Engineer: The target is an anti-anti-sigma factor from Streptomyces.

Target sequence: MRTRGIWERALERAVREGEDVYYLELSALTFVDVAGAGALADAARNLGGQRRLVLDRPPDALPRILDLLWPGLPGIEVRTS

Starting nanobody, numbered sequentially along the chain: QVQLQESGGGLVQSGGSLRLSCAASRNIFSYDSMGWYRQAPGNQRELVASITSGGSTDYVDSVKGRFTISRDIAENTVYLQMNSLNPEDTAVYYCKGREPEEYFFLLYWGKGTQVTVSS

Co-folded model of the target and the binder:
């Protein structure tokens, strides 16, 4: 569950800083599994209605898992470049 | 809450100069790099210039020799000096800061400042 701590840290920062859009650059993250993607989905739901996470350069598996298991998840935008 | 605030844009004639400022609400050493991007209508946002926390700079080829990125640590501010401006430099200019975390980076963007170069 290494990635759960990543999302919890990111959520903590997002809440503390009060921004409407939070940009995370994930090129240093090498691996995400289903449990890690689920933790991210839970974090996105806890952000509130107008806030979004924008994920830049995530591991390739992450957008595939989210599209498969959490289609149409509000609060997350994924960017490959 | 705005983490990065740009200023200094405006209308200038071709051949003129402008200096853009990006004021950070936090210590600029929180960022391992800061930089300037620009976006013209109908185009993607592109890097213009960057400066690392160690002071190393990088520029897109089209601005080399005309633009200079610098910083004032005491004022928590990054600058872009733009000389010899031409109409192709017309764009909204955005300040970006990158803050490292253990396994990811946080990216902060300013709201942008319009630069318009008339012929």
């Amino acid at each position: 569950m290494r990635t759960r701590g990543i999302w919890e840290r990111a959520l903590e920062r997002a809440v503390r800083e009060g921004e409407d859009v939070y940009y995370l650059e994930l090129s240093a993250l090498t691996f995400v599994d289903v449990a890690g993607a689920g933790a991210l989905a839970d974090a996105a739901r806890n952000l509130g209605g107008q806030r979004r996470l924008v994920l830049d350069r995530p591991p390739d598996a992450l957008p595939r898992i989210l599209d498969l298991l959490w289609p149409g998840l509000p609060g997350i935008e994924v960017r490959t470049s | 809450q705005v983490q990065l605030q740009e200023s200094g844009g405006g209308l200038v004639q071709s051949g003129g100069s402008l200096r853009l400022s990006c004021a950070a609400s936090r210590n600029i050493f929180s960022y391992d790099s800061m930089g300037w991007y620009r976006q013209a209508p109908g185009n993607q946002r592109e890097l213009v210039a960057s400066i690392t926390s160690g002071g190393s700079t990088d520029y897109v080829d089209s601005v080399k020799g005309r633009f200079t990125i610098s910083r004032d640590i005491a004022e928590n501010t990054v600058y872009l000096q733009m000389n010899s401006l031409n109409p192709e430099d017309t764009a909204v200019y955005y300040c970006k800061g990158r803050e490292p975390e253990e396994y990811f980076f946080l990216l902060y963007w300013g709201k942008g400042t319009q630069v318009t170069v008339s012929s």

Analyst: The structures and outcomes discussed here are a model's unverified predictions, not measurements.

Engineer: Is it true that p.Phe104Leu/p.Leu106Asp/p.Leu107Thr would leave predicted binding unaffected?

Analyst: No, it would drop sharply, and the variant has no reliable pose. In the starting binder's CDR3 loop, Phe104 rests against the target's Ile6, Arg9, Ala10, Leu24 and Leu26, while Leu106 touches Arg13 and Leu24. Leu107 pairs its backbone with target Tyr23. A smaller side chain and a charge on this largely greasy surface are plausible liabilities.

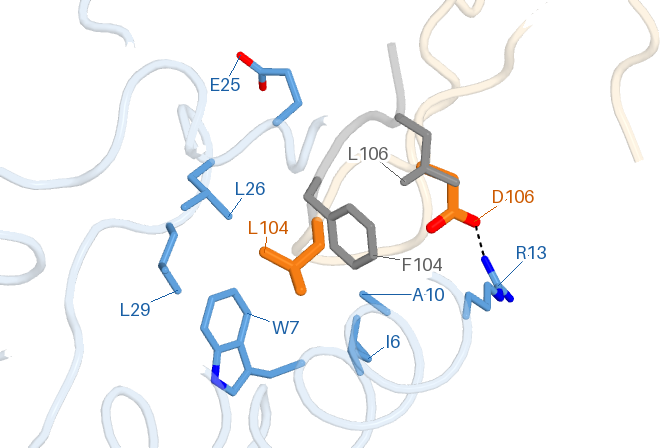
The p.Phe104Leu/p.Leu106Asp edits near target Ile6, Ala10, Arg13 and Leu26, with old side chains gray, new ones orange and target residues blue. Throughout, dashed lines are the polar contacts of just the one model drawn; the text follows the consensus of the predictions, so the two can differ.

Engineer: True or false: p.Glu99Asp/p.Leu107Phe/p.Tyr108Gln would boost predicted affinity.

Analyst: False; it falls steeply, with no dependable placement. In CDR3, Glu99 forms a salt bridge with target Arg13, Leu107 lies against Tyr23 and Glu25, and Tyr108 hydrogen-bonds to Arg13 and Glu17. A shorter acid, a bulkier residue at 107 or the missing tyrosine ring could each be responsible.

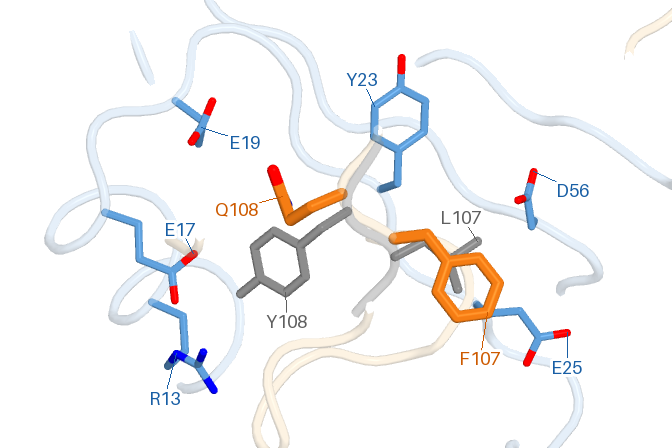
The p.Leu107Phe/p.Tyr108Gln edits, overlaid on the parent's pose, near target Arg13, Glu17, Tyr23 and Glu25.

Engineer: Does p.Glu99Gln/p.Glu101Met weaken predicted binding?

Analyst: No, it strengthens it, and this becomes the parent sequence. Gln99 replaces the salt bridge to target Arg13 with a hydrogen bond. Met101 gives up bridges to Arg9 and Arg13 and settles against Arg9 and Ala10 on the target's helix. The binder's Phe104 also gains Trp7, and Tyr108 switches a hydrogen bond from Arg13 to Tyr22. Exposed salt bridges compete with water, so nonpolar contact may be worth more here.

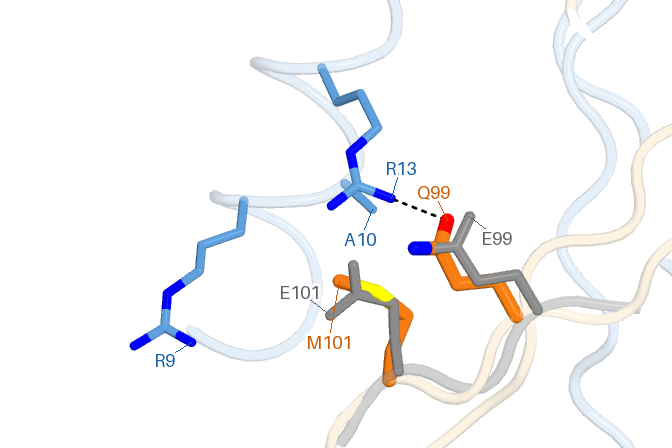
The p.Glu99Gln/p.Glu101Met edits beside target Arg9, Ala10 and Arg13.

Engineer: Evaluate p.Arg26Tyr/p.Phe105His/p.Leu106Tyr: better binder, worse binder, or equivalent in the model?

Analyst: A much worse predicted binder, with no settled pose. The parent's Arg26, in CDR1, bridges to target Glu17 but sits near the like-charged Arg13. Phe105 pairs its backbone with Glu25, and Leu106 fits among Ala10, Tyr22 and Leu24. Tyrosine may be too large for that spot between helix and strand, though the edits cannot be separated.

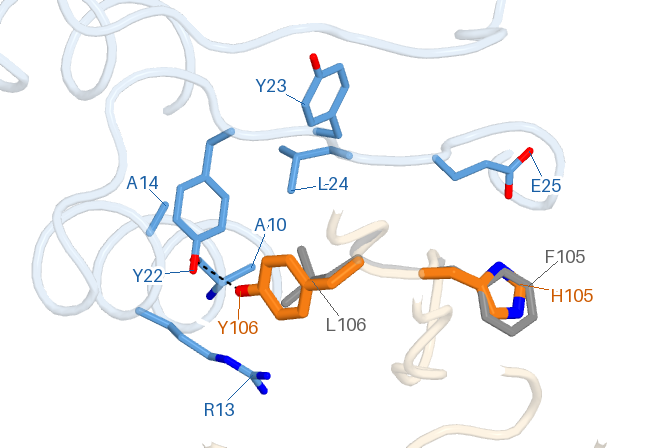
The p.Phe105His/p.Leu106Tyr edits near target Ala10, Tyr22, Leu24 and Glu25.

Engineer: Would p.Phe104Trp/p.Phe105Thr/p.Leu106Tyr leave modelled binding unaffected?

Analyst: No, it would fall heavily, and the model cannot place the binder with confidence. Phe104 already nestles among target Trp7, Ala10, Leu24 and Leu26, so enlarging both it and Leu106 may overfill the site. Thr105 could in principle keep the backbone bond to Glu25, but its own effect is unknown.

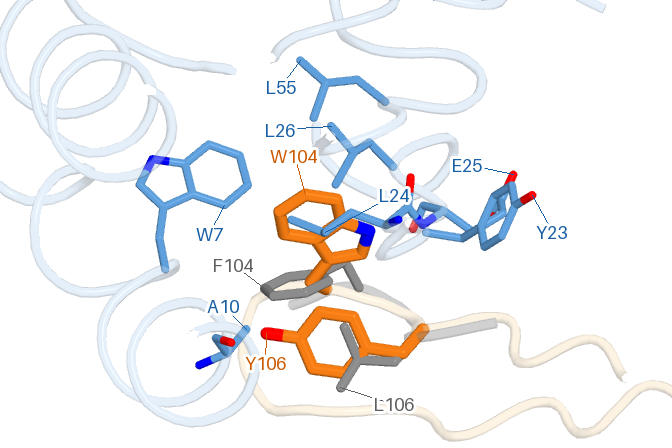
The p.Phe104Trp/p.Leu106Tyr edits, superimposed on the parent's pose, near target Trp7, Ala10, Leu24 and Leu26.

Engineer: True or false: p.Phe104Thr/p.Leu107Ile would raise expected affinity.

Analyst: False; it drops a long way, leaving the pose uncertain. Isoleucine is a mild change beside target Tyr23 and Glu25. The likelier culprit is Thr104, a small polar residue that cannot cover the hydrophobic patch around Trp7 and Leu24 as phenylalanine does.

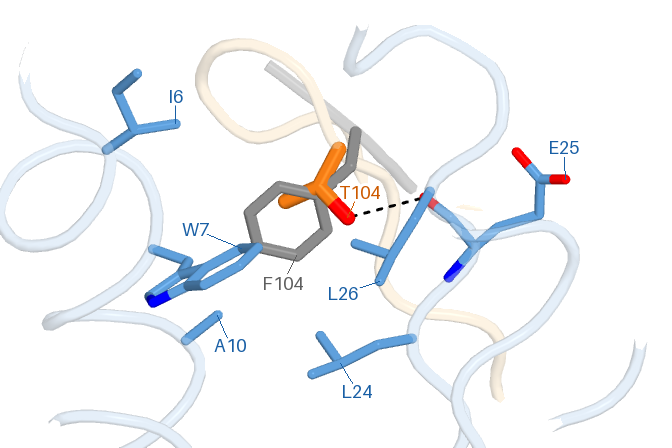
The p.Phe104Thr edit near target Trp7, Ala10, Leu24 and Leu26.

Engineer: Does p.Arg26Pro/p.Leu107Tyr/p.Tyr108Gln weaken computed binding?

Analyst: Yes, greatly, and no trustworthy pose emerges. Proline cannot make Arg26's salt bridge to target Glu17, and Tyr107 adds bulk over Tyr23. Gln108 removes a ring that leans on Tyr22 and hydrogen-bonds to it and Glu17. Both variants with Gln108 fare badly, which makes it a suspect.

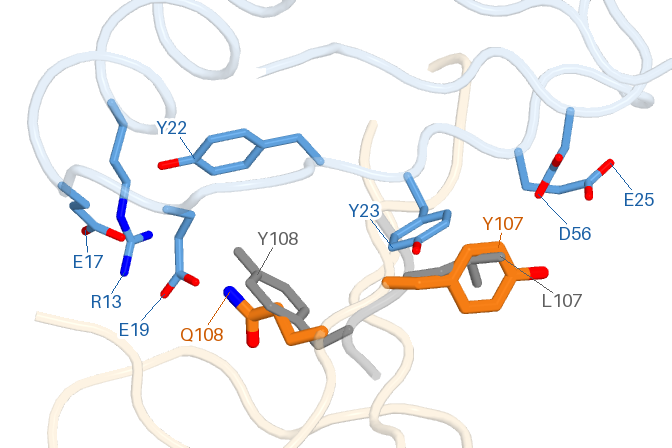
The p.Leu107Tyr/p.Tyr108Gln edits near target Glu17, Tyr22, Tyr23 and Glu25.

Engineer: Is p.Phe105Trp/p.Tyr108Leu predicted to be better, worse or equivalent?

Analyst: Worse. Trp105 keeps the backbone bond to target Glu25 and adds contact with Glu25 and Ala28. Leu108, however, finds no lasting partner, so the links to Glu17 and Tyr22 disappear. The binder's Leu106 also leaves Tyr22, and Gln99 lets go of Arg13. These losses seem to outweigh the larger ring.

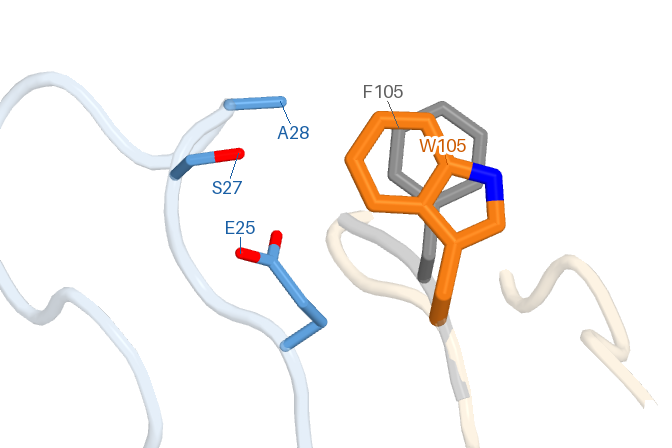
The p.Phe105Trp edit beside target Glu25, Ser27 and Ala28.

Engineer: Is it true that p.Gln99Tyr/p.Leu107Tyr would leave predicted binding unchanged?

Analyst: No, it would drop. Tyr99 lies against target Arg13 without glutamine's hydrogen bond. Tyr107 keeps leucine's backbone pairing and its contacts with Tyr23 and Glu25, so the ring gains no new partner. The lost hydrogen bond is the visible cost, although crowding at 107 may contribute.

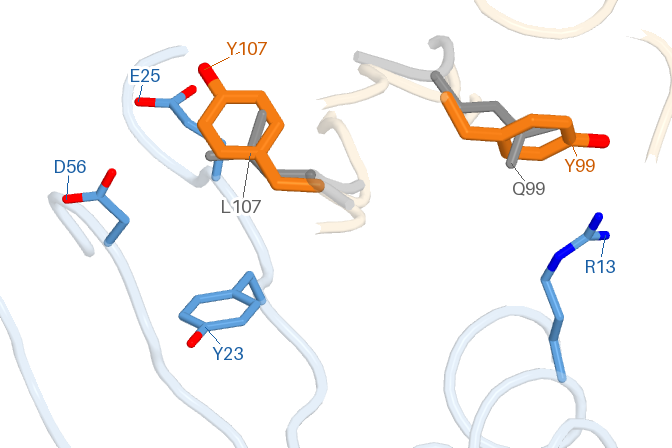
The p.Gln99Tyr/p.Leu107Tyr edits near target Arg13, Tyr23 and Glu25.

Engineer: True or false: p.Phe105Ser/p.Leu107Ala would boost modelled affinity.

Analyst: False; it goes down. Both backbone pairings with the target's strand survive, but Ala107 loses side-chain contact with Tyr23, and Gln99 loses Arg13. The binder's Lys96 and Arg98 gain salt bridges to Glu25, apparently without making up the difference. Backbone bonds seem to tolerate small residues, while the side chains still matter.

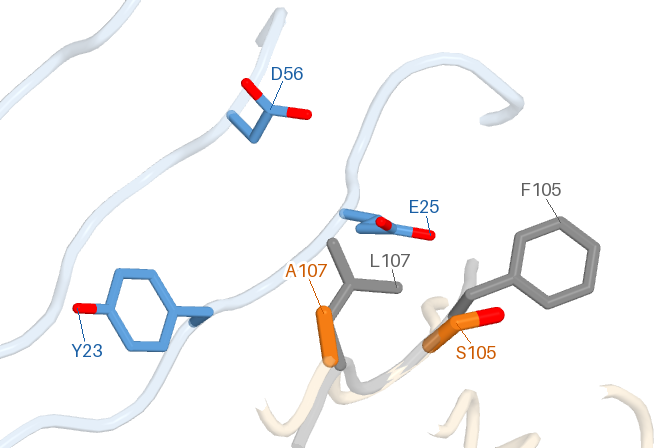
The p.Phe105Ser/p.Leu107Ala edits beside target Tyr23 and Glu25.

Engineer: Does p.Phe29Ser/p.Met101Glu/p.Phe105Tyr weaken predicted binding?

Analyst: Yes, severely. Glu101 regains a salt bridge to target Arg13 and still touches Ala10, but loses methionine's contact with Arg9, and Gln99's bond to Arg13 goes too. Tyr105 adds contact with Glu25. CDR1 position 29 has no steady target contact either way, though phenylalanine might support the loop. The result fits a preference for methionine at 101 without proving it.

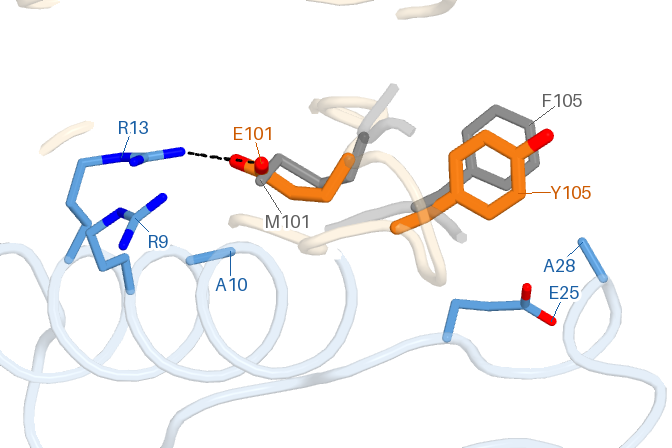
The p.Met101Glu/p.Phe105Tyr edits near target Arg9, Ala10, Arg13 and Glu25.

Engineer: Evaluate p.Tyr103Trp/p.Leu107Val: better, worse or equivalent?

Analyst: A worse binder, by prediction. In CDR3, Tyr103 touches only target Ile6, whereas tryptophan spreads across Thr3, Ile6, Trp7 and Leu29. Val107 preserves leucine's contacts. Yet the binder's Leu106 and Tyr108 both lose Tyr22, so the larger ring may gain its surface by shifting the rest of the loop.

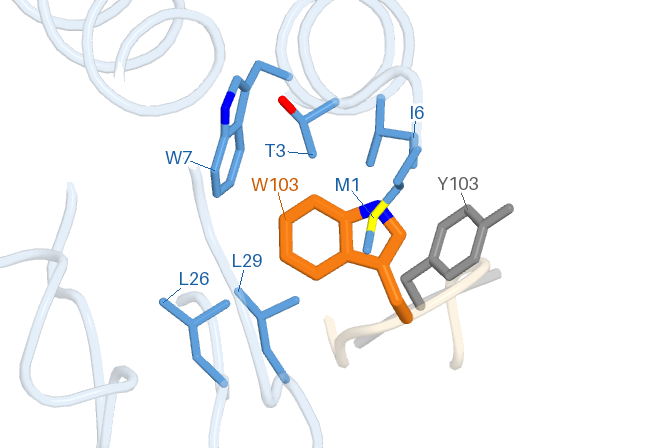
The p.Tyr103Trp edit near target Thr3, Ile6, Trp7 and Leu29.

Engineer: Would p.Leu106Trp/p.Tyr108Asn leave expected binding as it is?

Analyst: No, it would plunge, with no credible docking. Both edits alter residues that meet target Tyr22. Tryptophan is probably too bulky for leucine's place by Ala10 and Leu24, and asparagine too short to span Glu17 and Tyr22 as tyrosine does.

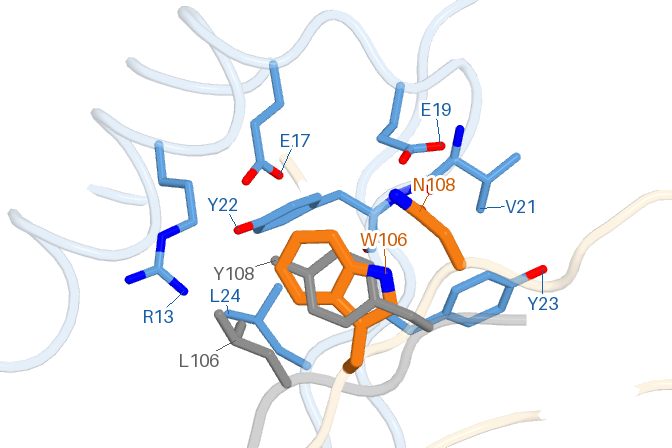
The p.Leu106Trp/p.Tyr108Asn edits, laid over the parent's pose, near target Glu17, Tyr22 and Leu24.

Engineer: True or false: p.Arg26Tyr/p.Tyr103Gln/p.Leu107Val would boost predicted affinity.

Analyst: True, it goes up, and this is the new parent sequence. Tyr26 gives up the salt bridge to target Glu17 but removes the repulsion with Arg13, lying against both and hydrogen-bonding to Arg16 and Glu17. Gln103 touches Leu29 instead of Ile6, and Val107 keeps the strand contacts. Tyr26 looks the likeliest contributor, which suggests its earlier poor showing comes from the edits accompanying it.

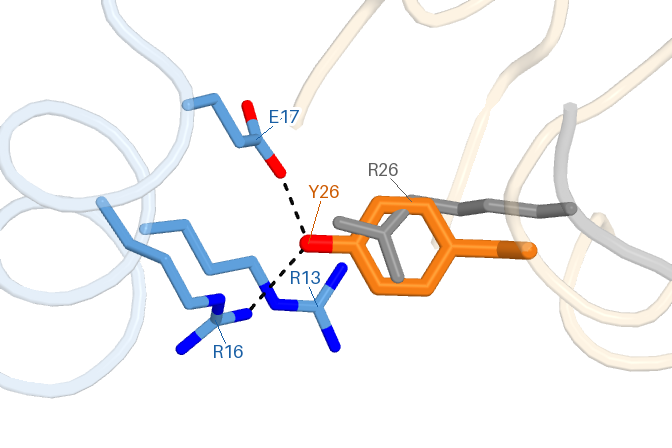
The p.Arg26Tyr edit beside target Arg13, Arg16 and Glu17.

Engineer: Does p.Asp32Lys/p.Thr57Ile/p.Phe105Tyr weaken modelled binding?

Analyst: No, it strengthens it, and the parent sequence takes on all three edits. Tyr105 keeps its backbone bond to target Glu25 and adds side-chain contact there, while the binder's Arg98 gains a salt bridge to the same glutamate. Positions 32 in CDR1 and 57 in CDR2 make no steady target contact before or after. Since Tyr105 also appears in a losing variant, it cannot take sole credit.

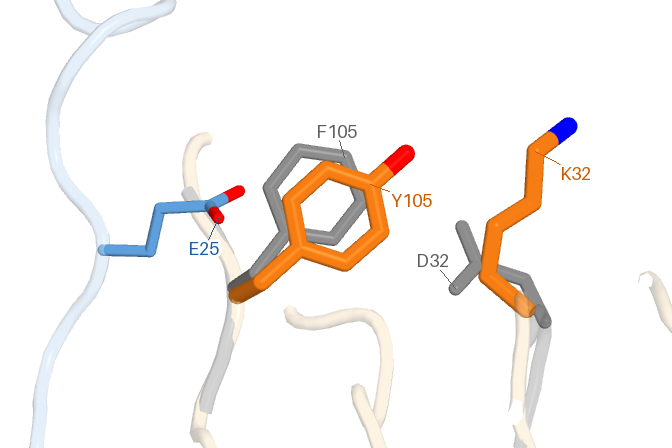
The p.Asp32Lys/p.Phe105Tyr edits, with target Glu25.

Engineer: Is p.Tyr105Trp/p.Tyr108Asp a better, worse or equivalent binder in the predictions?

Analyst: Far worse, with its position on the target unresolved. Tryptophan at 105 sits against target Glu25 in an earlier variant, so suspicion falls more on Asp108. It removes the ring touching Tyr22 and puts a negative charge where tyrosine hydrogen-bonds to the acidic Glu17.

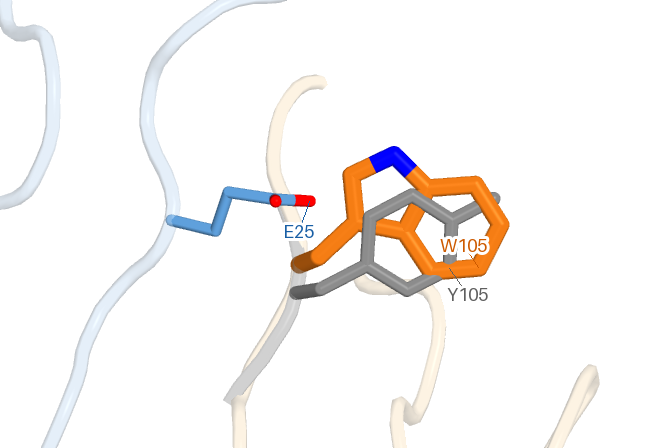
The p.Tyr105Trp edit beside target Glu25.

Engineer: Is it true that p.Tyr26Glu/p.Gln103Val/p.Tyr105His would leave computed binding unaffected?

Analyst: No, it would drop sharply. Glu26 loses tyrosine's hold on target Arg13, Arg16 and Glu17, perhaps repelled by the last. Val103 only grazes Ile6, Ala10 and Leu29, and His105 swaps ring contact with Glu25 for a hydrogen bond. The binder's Met101 and Phe104 gain Ala14, but Met101 loses Arg9 and Gln99 loses Arg13, suggesting a shifted grip on the helix.

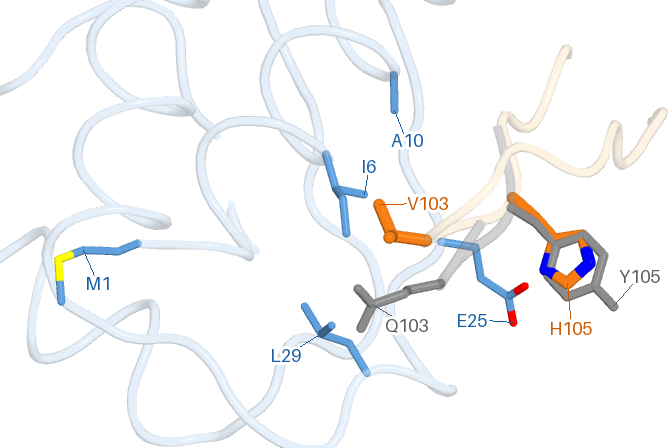
The p.Gln103Val/p.Tyr105His edits near target Ile6, Ala10, Glu25 and Leu29.

Engineer: True or false: p.Leu106Val/p.Tyr108Ile would improve predicted affinity.

Analyst: False; it falls greatly, and the pose becomes unreliable. Valine may not reach target Ala10, Arg13 and Tyr22 as leucine now does, and isoleucine cannot hydrogen-bond to Glu17 through its side chain. Hydrophobicity alone does not appear sufficient for this pair.

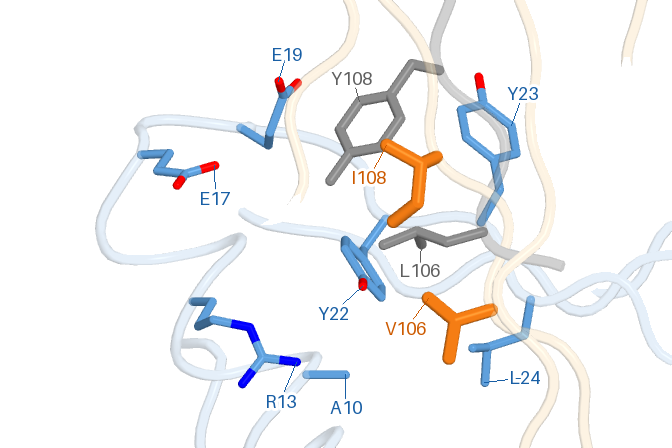
The p.Leu106Val/p.Tyr108Ile edits near target Ala10, Arg13, Glu17 and Tyr22.

Engineer: Does p.Tyr26His/p.Arg98Asn/p.Tyr105Ile weaken expected binding?

Analyst: Yes, by a wide margin. His26 keeps a hydrogen bond to target Glu17 but loses Arg13 and Arg16. In CDR3, Asn98 drops the salt bridge to Glu25, and Ile105 retains only its backbone bond there. The binder's Met101 also loses Arg13, and Leu106 loses Ala10, so contact thins on both helix and strand.

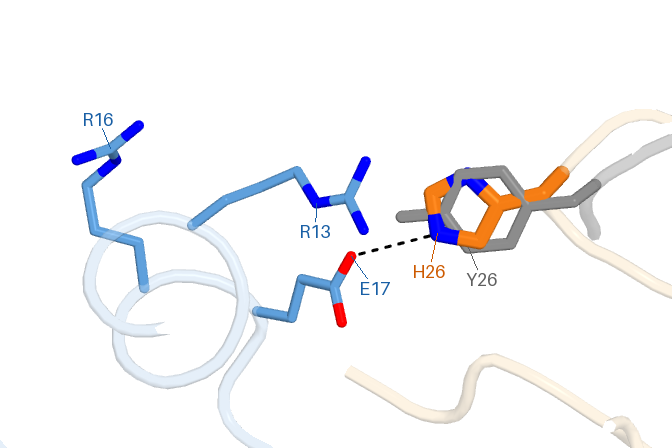
The p.Tyr26His edit beside target Arg13, Arg16 and Glu17.

Engineer: Which design is best overall?

Analyst: The current parent, carrying p.Arg26Tyr/p.Asp32Lys/p.Thr57Ile/p.Glu99Gln/p.Glu101Met/p.Tyr103Gln/p.Phe105Tyr/p.Leu107Val. It is predicted to bind far better than the start, with a confidently modelled interface.

Final sequence: QVQLQESGGGLVQSGGSLRLSCAASYNIFSYKSMGWYRQAPGNQRELVASITSGGSIDYVDSVKGRFTISRDIAENTVYLQMNSLNPEDTAVYYCKGRQPMEQFYLVYWGKGTQVTVSS

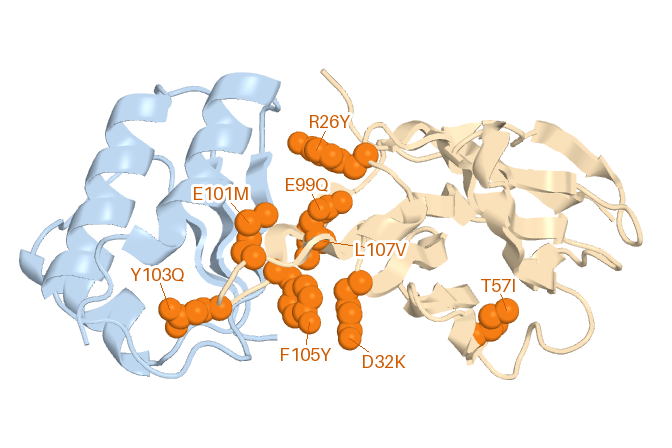
The final complex, with the target pale blue, the binder pale orange and side chains that differ from the start as orange spheres.

Engineer: What does this target want from a binder?

Analyst: The predictions favor a CDR3 that pairs with the target's strand while covering the neighboring helix. Binder positions 105 and 107 make the backbone bonds to Glu25 and Tyr23, with tyrosine favored at 105, leucine or valine at 107, and Arg98 bridging to Glu25. Phe104 and Leu106 supply hydrophobic side chains of fitting size between helix and strand, and Tyr108 offers a ring for Tyr22 and a hydrogen bond for Glu17. Every variant replacing one of those three fares worse, though always with other edits present.

Along the helix, the predictions favor neutral side chains despite the target's arginines: methionine at 101 against Arg9 and Ala10, glutamine at 99 for Arg13, and tyrosine at 26 across Arg13, Arg16 and Glu17. They argue against acids at 26, 101, 106 or 108, against enlarging or shrinking 104 and 106, and against extra bulk at 103 that costs contact with Tyr22.